The target is a protein-tyrosine-phosphatase from Leotiomycetes.

Target sequence: MEEKKSAIRVIPDLYLSSFPNELDKKYTHVLNMCMTPHKALSHASHPPESLHLKLLDWDDITPYIPQILMYITTVLENPQNRVLVHCVLGVNRSAAAVIAYLCHRNGSNATTALEYLKGRKLDVQPSAMFLQQIDKYFGYKDTFEVDPMVAFHERLRKRKAGK

Starting minibinder sequence: NSMEKVKEAYYDTRYANDFLSYLIEKIKTEELKKKAAEYIKKIKELILEVLESLKKKAEGEEVDFDKVDEKLDEIEDLLEELLKLVEENN

Predicted complex (target, then binder):
């Protein structure tokens, strides 16, 4: 019987989700990308190791990229490990962290990594700001030319029309 | 569907935040920084409040979406005022 998933598998042993209220025992490592810490994980006989990077949606992700890459790369060197990357909704901060890792792993720009990730979790929509910061970090050409003022007003019009 | 409302409000908030960041980057003088400070502070506070409400809903708590909408309306109004301020001084 197939179990309903709260997290999606990005690649073998790397998972992405919204904020997990209870962690699946299969995860050996957790990368928490949001301000909210986990409440106690203390009742498992083998609680996961965790890294908590307190990132807000409007923060610059660039200072965190080296630590994100180091953590995920090191964890996945052992095929017995499984890492969960999450934030609150699993669509921006944690998606951006996974995208940075995919860019590193595959030598691809943020747009290519995003296309792959959307094939796994359709609702991911990392901000243009994070994607540009990731591309700048790796020295890739940025394909995002969206004017934030235009994008905001398009979104505002959509919200008003839905009322 | 309440989870769809959460996702839509999250995107509204995220686009507002991207626009705020854009406007902040356009503020080049100390005089303009002083004029914009209360707008920026209030917008950031409202964004955080909306995000906290959406987090609570995702965790299974009840959230008053009418109040979330009111905060989004206020964020939008403040952003339009900040835009005008920036344009008038550039």
């Amino acid at each position: 019987m197939e179990e309903k998933k709260s997290a999606i598998r990005v690649i073998p042993d790397l998972y992405l989700s919204s904020f997990p209220n209870e962690l699946d025992k299969k995860y050996t490592h957790v990368l928490n990308m949001c301000m909210t810490p986990h409440k106690a994980l203390s009742h498992a006989s083998h609680p996961p190791e965790s890294l908590h990077l307190k990132l807000l949606d409007w923060d610059d992700i660039t200072p965190y990229i080296p630590q994100i890459l180091m953590y995920i790369t090191t964890v996945l060197e052992n095929p017995q490990n499984r890492v969960l990357v999450h934030c609150v909704l699993g669509v921006n901060r944690s998606a951006a962290a996974v995208i940075a890792y995919l860019c590193h792993r595959n030598g691809s720009n943020a747009t290519t990594a995003l296309e792959y990730l959307k094939g796994r979790k359709l609702d991911v929509q990392p901000s243009a700001m994070f994607l540009q910061q990731i591309d700048k970090y790796f020295g890739y050409k940025d394909t995002f030319e969206v004017d934030p003022m235009v994008a905001f007003h398009e979104r505002l019009r959509k919200r008003k029309a839905g009322k | 569907n309440s989870m769809e409302k959460v996702k839509e409000a999250y995107y509204d908030t995220r686009y507002a935040n991207d626009f705020l960041s854009y406007l902040i980057e356009k503020i080049k003088t100390e005089e303009l920084k002083k004029k914009a400070a209360e707008y920026i502070k209030k917008i950031k506070e409202l964004i955080l409040e909306v995000l906290e409400s959406l987090k609570k809903k995702a965790e299974g708590e009840e959230v008053d979406f009418d109040k979330v909408d009111e905060k989004l309306d206020e964020i939008e109004d403040l952003l339009e005022e900040l835009l005008k301020l920036v344009e008038e001084n550039n």

All structures here are computed rather than measured, so every effect on binding is a prediction.

## Variant 1: E8K/R14E/L48I/K55E

The starting design is the first template. It has no reliable placement on the target, so no contacts can be assigned to E8 and R14 in its helix 1, or L48 and K55 in helix 2. With these mutations, the modelled interface deteriorates. The placement remains uncertain, leaving no contacts to explain why, and the template stays.

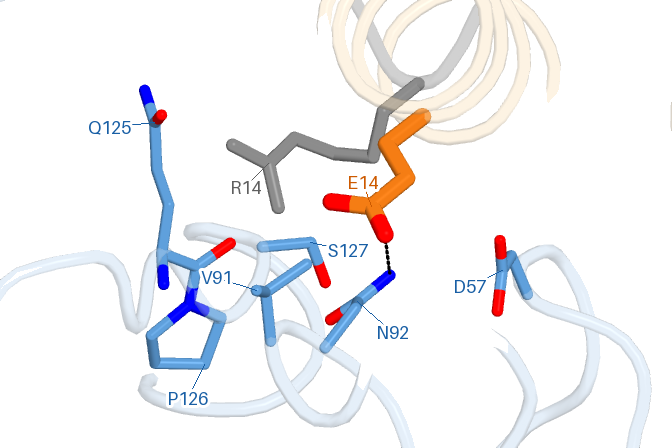
R14E near target D57, V91, N92 and Q125, with the old side chain gray, the new one orange and target residues blue. Only one of the repeated predictions is pictured each time, with dashes for its possible hydrogen bonds; the text follows the consensus of the predictions, so the two can differ.

## Variant 2: L48I/E59R

Two helix 2 residues change, neither with a known partner. The modelled interface is essentially unchanged. Branching the hydrophobic side chain differently and reversing a charge still gives no dependable binding mode, and neither mutation is kept.

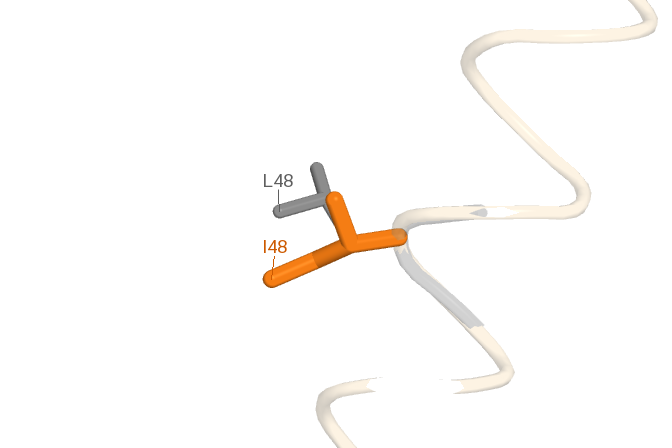
L48I, with the old binder laid onto the new pose and no target residue close enough to draw.

## Variant 3: D73Y/E76A

This pair removes two acids from helix 3, again without established contacts. The modelled interface deteriorates. Since the variant cannot be placed with confidence either, the cause is unclear, and the starting design remains the template.

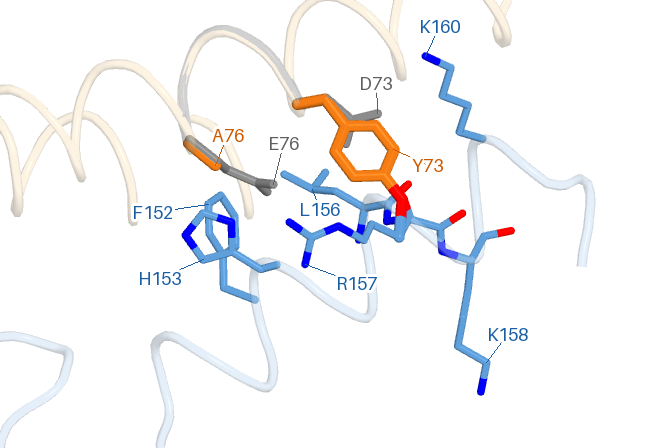
D73Y/E76A near target F152, H153, L156 and K160, with the old binder laid onto the new pose.

## Variant 4: V6I/K55D/L72K/L79D

V6 in helix 1 grows slightly, K55 in helix 2 reverses charge, and two helix 3 leucines become charged. None has a defined partner. The modelled interface deteriorates and the variant is dropped. Charging the leucines could disturb the binder's hydrophobic packing, but there is no trustworthy pose to support that guess.

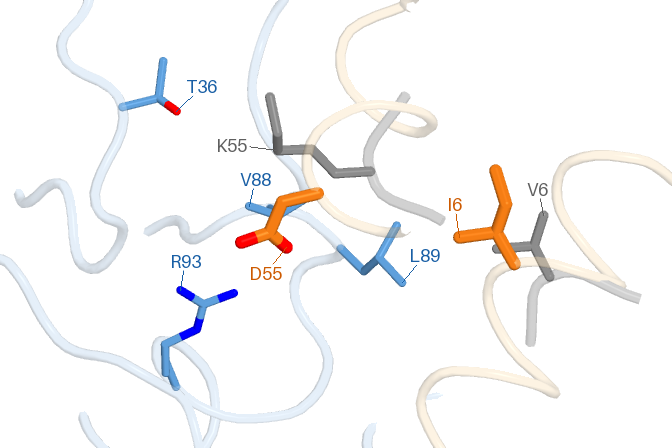
K55D and V6I with target T36, V88, L89 and R93.

## Variant 5: R14L

R14, a long, positively charged helix 1 residue with no assignable contacts, becomes leucine. The modelled interface improves, and this becomes the template. The binder now has a defined placement, with L14 against target D57 and N92. Although both are polar, a compact, uncharged side chain probably fits against them more easily than arginine, whose charged tip is costly to bury.

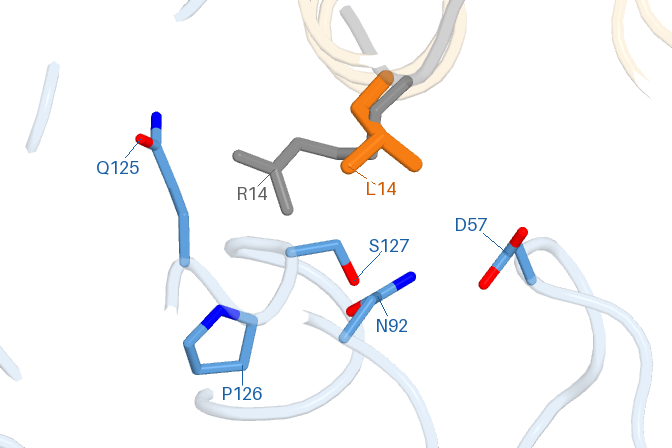
R14L with target D57, N92, Q125, P126 and S127.

## Variant 6: D12V/K44Q/L54A/A58V

In the template, helix 1 residue D12 forms a salt bridge with target R155, while K44, L54 and A58 in helix 2 make no lasting target contact. The modelled interface improves greatly, and all four mutations carry forward.

V12 nestles among target F152, R155, L156 and R159. Q44 meets target W58, A54 meets L89, and V58 grazes the loops around N21 and V88. Binder Y11 and Y15 gain contacts with target V91 and F152, respectively, while binder D73 loses its salt bridges to R159 and K163. Valine plausibly suits a patch of nonpolar side chains and arginine stems better than aspartate does, but its share of the gain is not isolated.

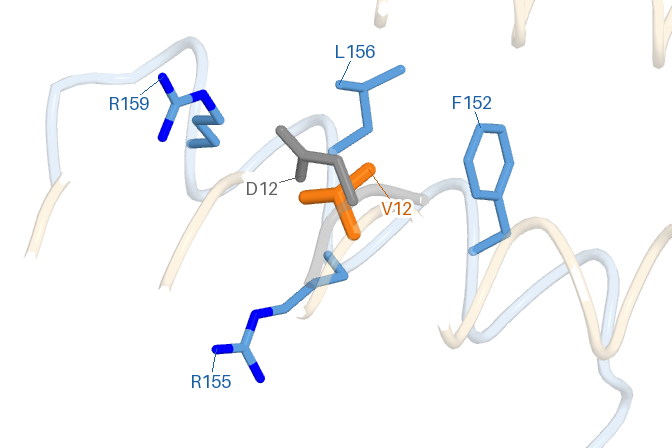
D12V with target F152, R155, L156 and R159.

## Variant 7: E8Q

Helix 1 residue E8 forms a salt bridge with target R155, and glutamine keeps its shape without its charge. The modelled interface deteriorates sharply, so E8 stays. Q8 still hydrogen-bonds to R155, which suggests that the negative charge itself matters beside this basic target helix.

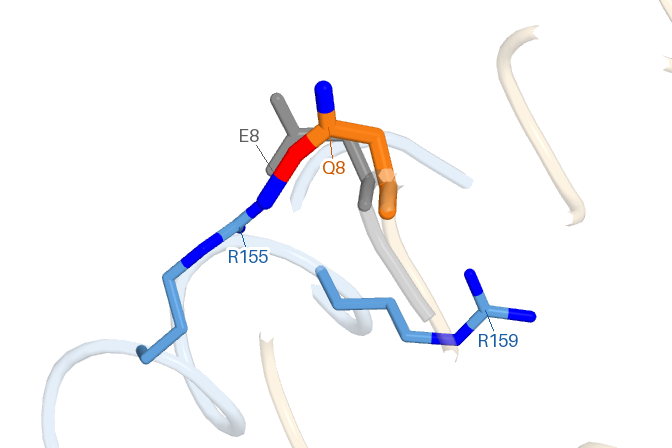
E8Q with target R155 and R159.

## Variant 8: K5E/K55A

K5 in helix 1 has a backbone hydrogen bond to target R159, and K55 in helix 2 rests against target T36 and V88. The modelled interface improves, making this the new template.

E5 keeps the backbone bond and adds salt bridges to target R159 and K163. A55 only brushes V88, and binder D18 gains contact with target A128. Removing a positive charge near basic residues is a likely benefit, though trimming K55 may also contribute.

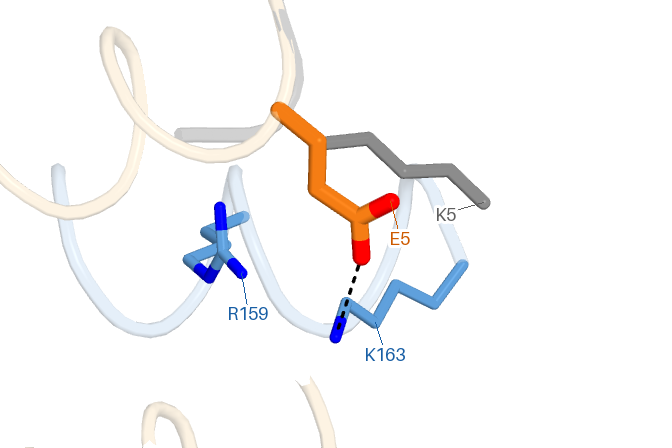
K5E with target R159 and K163.

## Variant 9: Y10F/Y11R/L51Q/L72Q

In helix 1, Y10 hydrogen-bonds to target D57 and lies against L89, V91 and N92. Y11 contacts target V91, Q125 and R155 and hydrogen-bonds to the D123 backbone. L51 in helix 2 touches target V88, and L72 in helix 3 touches L156 and R159. The modelled interface deteriorates severely, and the template is retained.

F10, lacking a hydroxyl, loses the D57 bond and sits by target V88 and L89. R11 pairs with target D123 but brings a like charge near R155, and binder K7 loses its own bridge to D123. Q51 and Q72 hydrogen-bond to target D57 and R159, respectively. These new polar contacts apparently cannot make up for the tyrosines and leucines, though no single mutation can be blamed.

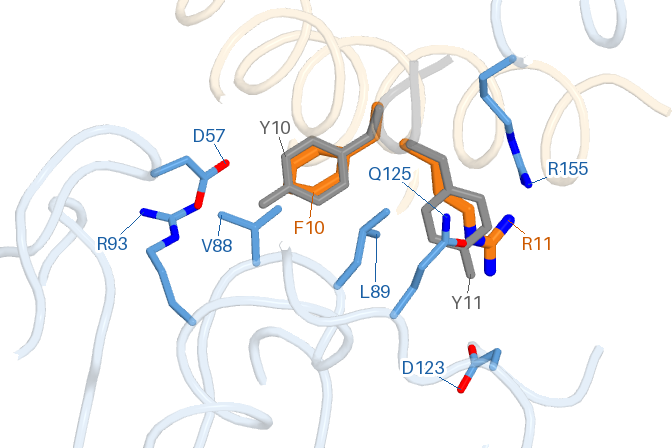
Y10F/Y11R with target D57, V88, L89, D123, Q125 and R155.

## Variant 10: Y22Q

Y22 in helix 1 leans on target P148. After the mutation, the modelled interface holds about level. Q22 reaches the same proline, so an aromatic ring seems unnecessary here. The template keeps Y22.

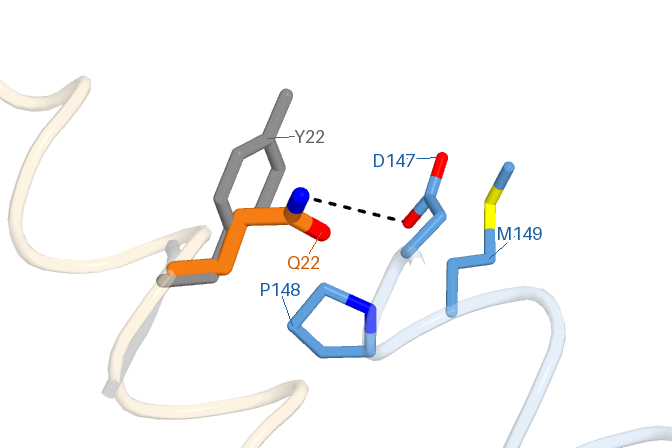
Y22Q with target D147, P148 and M149.

## Variant 11: N17V/E80D/V86I

N17 in helix 1 hydrogen-bonds to the backbone of target D57 and touches W58. In helix 3, E80 lies against target H153, and V86 has no persistent partner. The modelled interface improves, and all three mutations enter the template.

V17 contacts target D57, W58 and M129, D80 hydrogen-bonds to H153, and I86 stays out of contact. Binder F19 and S21 also reach target H153 and M129, respectively. A nonpolar side chain between tryptophan and methionine may be worth more than the lost hydrogen bond, but D80 could explain the gain too.

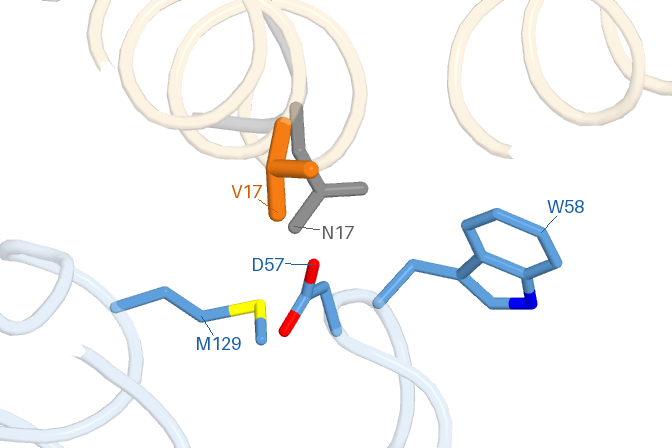
N17V with target D57, W58 and M129.

## Variant 12: E5L/F19Y

Both sites are in helix 1: E5 bridges to target R159 and K163, and F19 sits against target P148, M149, F152 and H153. The modelled interface changes little, and the template stands.

L5 keeps only the backbone bond to R159, while Y19 retains M149 and F152. Unless the mutations offset each other, the E5 salt bridges are dispensable, and avoiding a positive charge there may matter more than supplying a negative one.

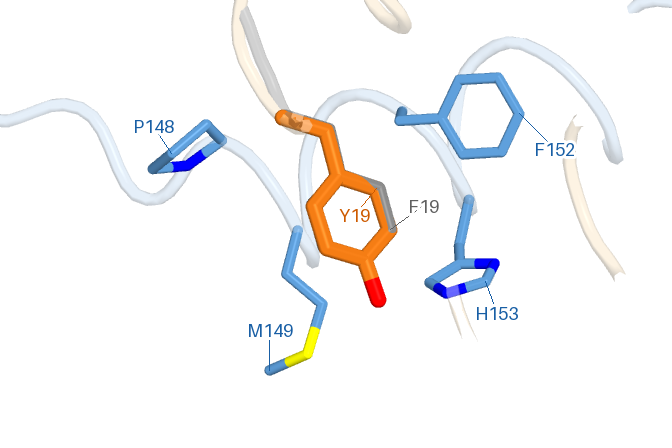
F19Y with target P148, M149, F152 and H153.

## Variant 13: D18E/L48M/L51P

Helix 1 residue D18 hydrogen-bonds to the backbone of target A128 and M129. In helix 2, L48 touches target W58 and L51 touches V88. The modelled interface deteriorates markedly, so none of the mutations is kept.

E18 preserves the backbone bonds, and M48 reaches target L56 as well as W58. P51 only skims D57 and V88, and binder S21 loses M129. Proline is the main suspect because it disrupts helical hydrogen bonding, although it is not tested alone.

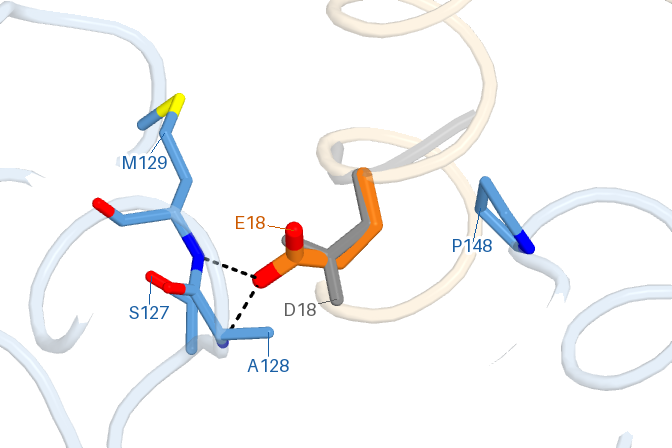
D18E with target S127, A128, M129 and P148.

## Variant 14: Y10Q/D18E/F19Y/D80W

In helix 1, Y10 engages target D57, L89 and V91, D18 holds the A128 and M129 backbone, and F19 covers the patch around F152. D80 in helix 3 hydrogen-bonds to target H153. The modelled interface deteriorates drastically, and the variant is discarded.

The binder no longer has a reliable placement, so the cause can only be inferred. F19Y was tolerated in variant 12, which points toward the loss of the Y10 ring, the longer acid at 18 or the bulky W80.

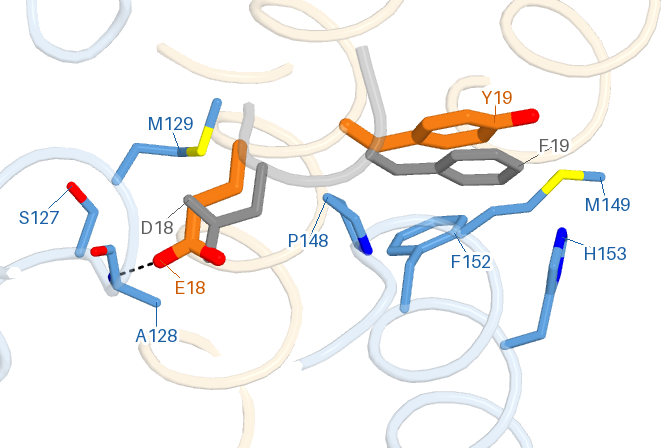
D18E/F19Y with target A128, M129, P148, M149, F152 and H153.

## Variant 15: E5Q/Y11W/L14V/A54R

In helix 1, E5 pairs with target R159 and K163, Y11 engages V91, Q125 and the D123 backbone, and L14 meets D57 and N92. Helix 2 residue A54 touches target L89. The modelled interface deteriorates heavily, leaving the template in place.

The binder shifts. Q5 keeps only its backbone bond, W11 lies against target R155, V14 moves to D60 and P63, and R54 pairs with D59. Binder Y10 loses target D57, and K7 loses D123. Resizing the side chains at 11, 14 and 54 probably spoils the fit to the target's loops, with the individual effects unresolved.

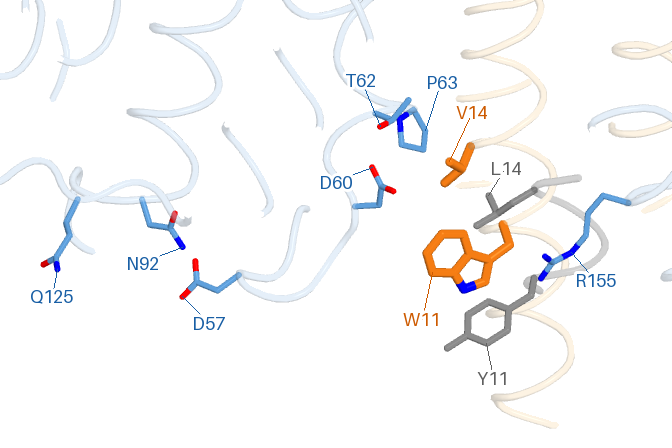
Y11W/L14V with target D57, D60, P63, N92, Q125 and R155.

## Variant 16: L83K

L83 in helix 3 makes only glancing contact with target M149. With lysine there, the modelled interface is much the same. K83 lies against M149, presumably through its hydrocarbon stem, which suggests a tolerant edge position. The mutation is not adopted.

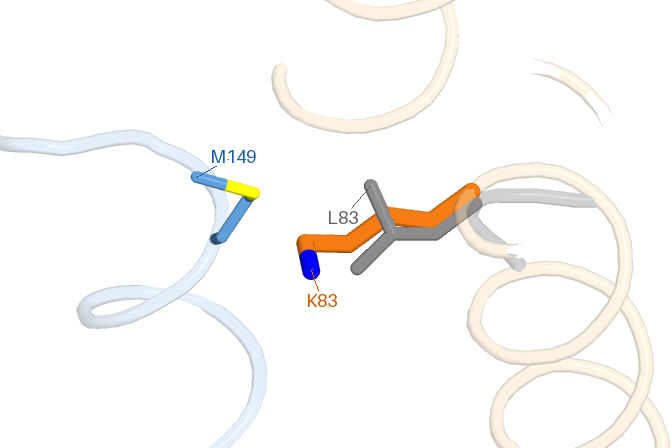
L83K with target M149.

## Variant 17: D18L/F19L

D18 hydrogen-bonds to the backbone of target A128 and M129, and its helix 1 neighbor F19 spans target P148, M149, F152 and H153. The modelled interface deteriorates, and both original residues stay.

L18 touches target A128, M129, V146 and P148 but cannot make the hydrogen bonds, while L19 loses H153. Broader nonpolar contact at 18 may not compensate for leaving backbone groups unpaired, though losing the ring at 19 could also be responsible.

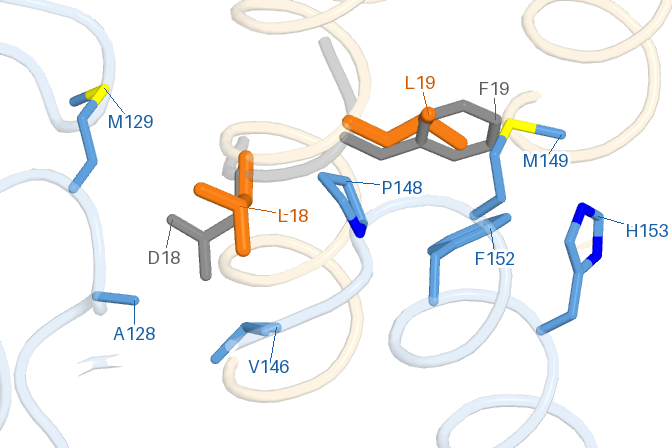
D18L/F19L with target A128, M129, V146, P148, M149, F152 and H153.

## Variant 18: E5L/Y10E/L14E/Q44N

In helix 1, E5 bridges to target R159 and K163, while Y10 and L14 both contact target D57. Q44 in helix 2 touches target W58. The modelled interface deteriorates steeply, and the variant is set aside.

No credible placement remains. E5L was tolerated in variant 12, so a likelier cause is putting two glutamates beside the acidic D57 in place of side chains that fit against it.

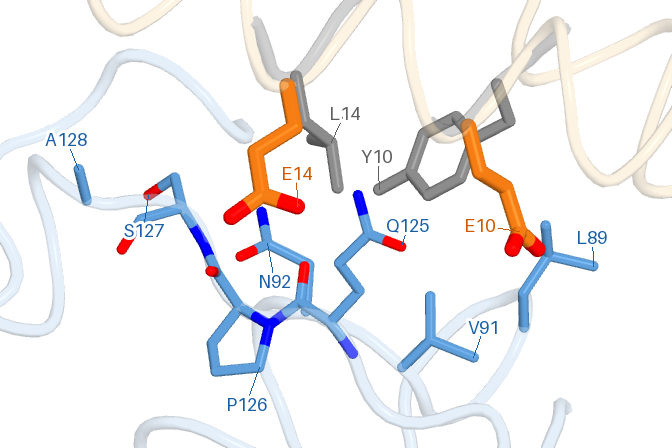
Y10E/L14E near target L89, V91, N92 and Q125, with the variant laid onto the earlier design's pose.

## The final design

The best design overall is variant 11, which carries K5E/D12V/L14/N17V/K44Q/L54A/K55A/A58V/E80D/V86I, with L14 coming from the R14L mutation. Its modelled interface is greatly improved over the start and is predicted with confidence.

Final sequence: NSMEEVKEAYYVTLYAVDFLSYLIEKIKTEELKKKAAEYIKKIQELILEVLESAAKKVEGEEVDFDKVDEKLDEIEDLLDELLKLIEENN

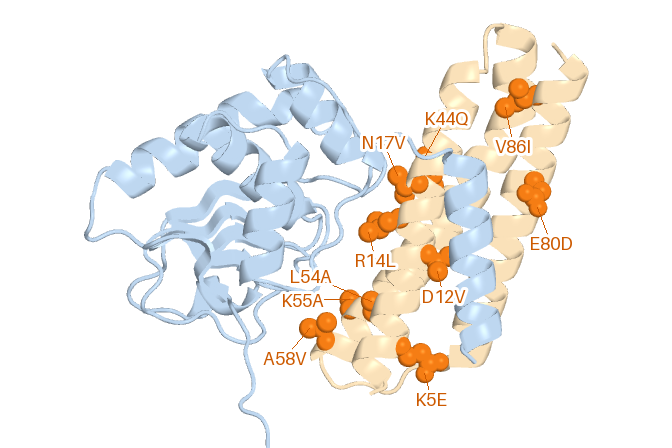
The whole final complex, with the target pale blue, the binder pale orange and side chains that differ from the start as orange spheres.

## What the target wants

The predictions favor a binder whose helix 1 spans the target's loops and its helix around F152. On the loop side, they favor leucine at binder position 14 against target D57 and N92, tyrosines at 10 and 11 that both pack and hydrogen-bond, valine at 17 by target W58 and M129, and aspartate at 18 for the A128 and M129 backbone. Binder Q44, I47 and L48 cover target W58, while L51 and A54 meet V88 and L89.

Around target F152 and L156, the models favor nonpolar or aromatic side chains: binder V12, Y15, A16, F19, L72, I75 and L79. Acids face the basic residues nearby, above all binder E8 at target R155, with E5 and D69 at R159 and K163, and D73 and E76 at K160. Binder D80 hydrogen-bonds to target H153.

Only L14 and the charge on E8 are shown to matter by single mutations, while positions 22 and 83 appear tolerant. The predictions argue against neutralizing E8 or restoring arginine at 14 and, less directly, against acids at 10 and 14, positive charges at 5 and 11, a nonpolar residue at 18, and proline within helix 2.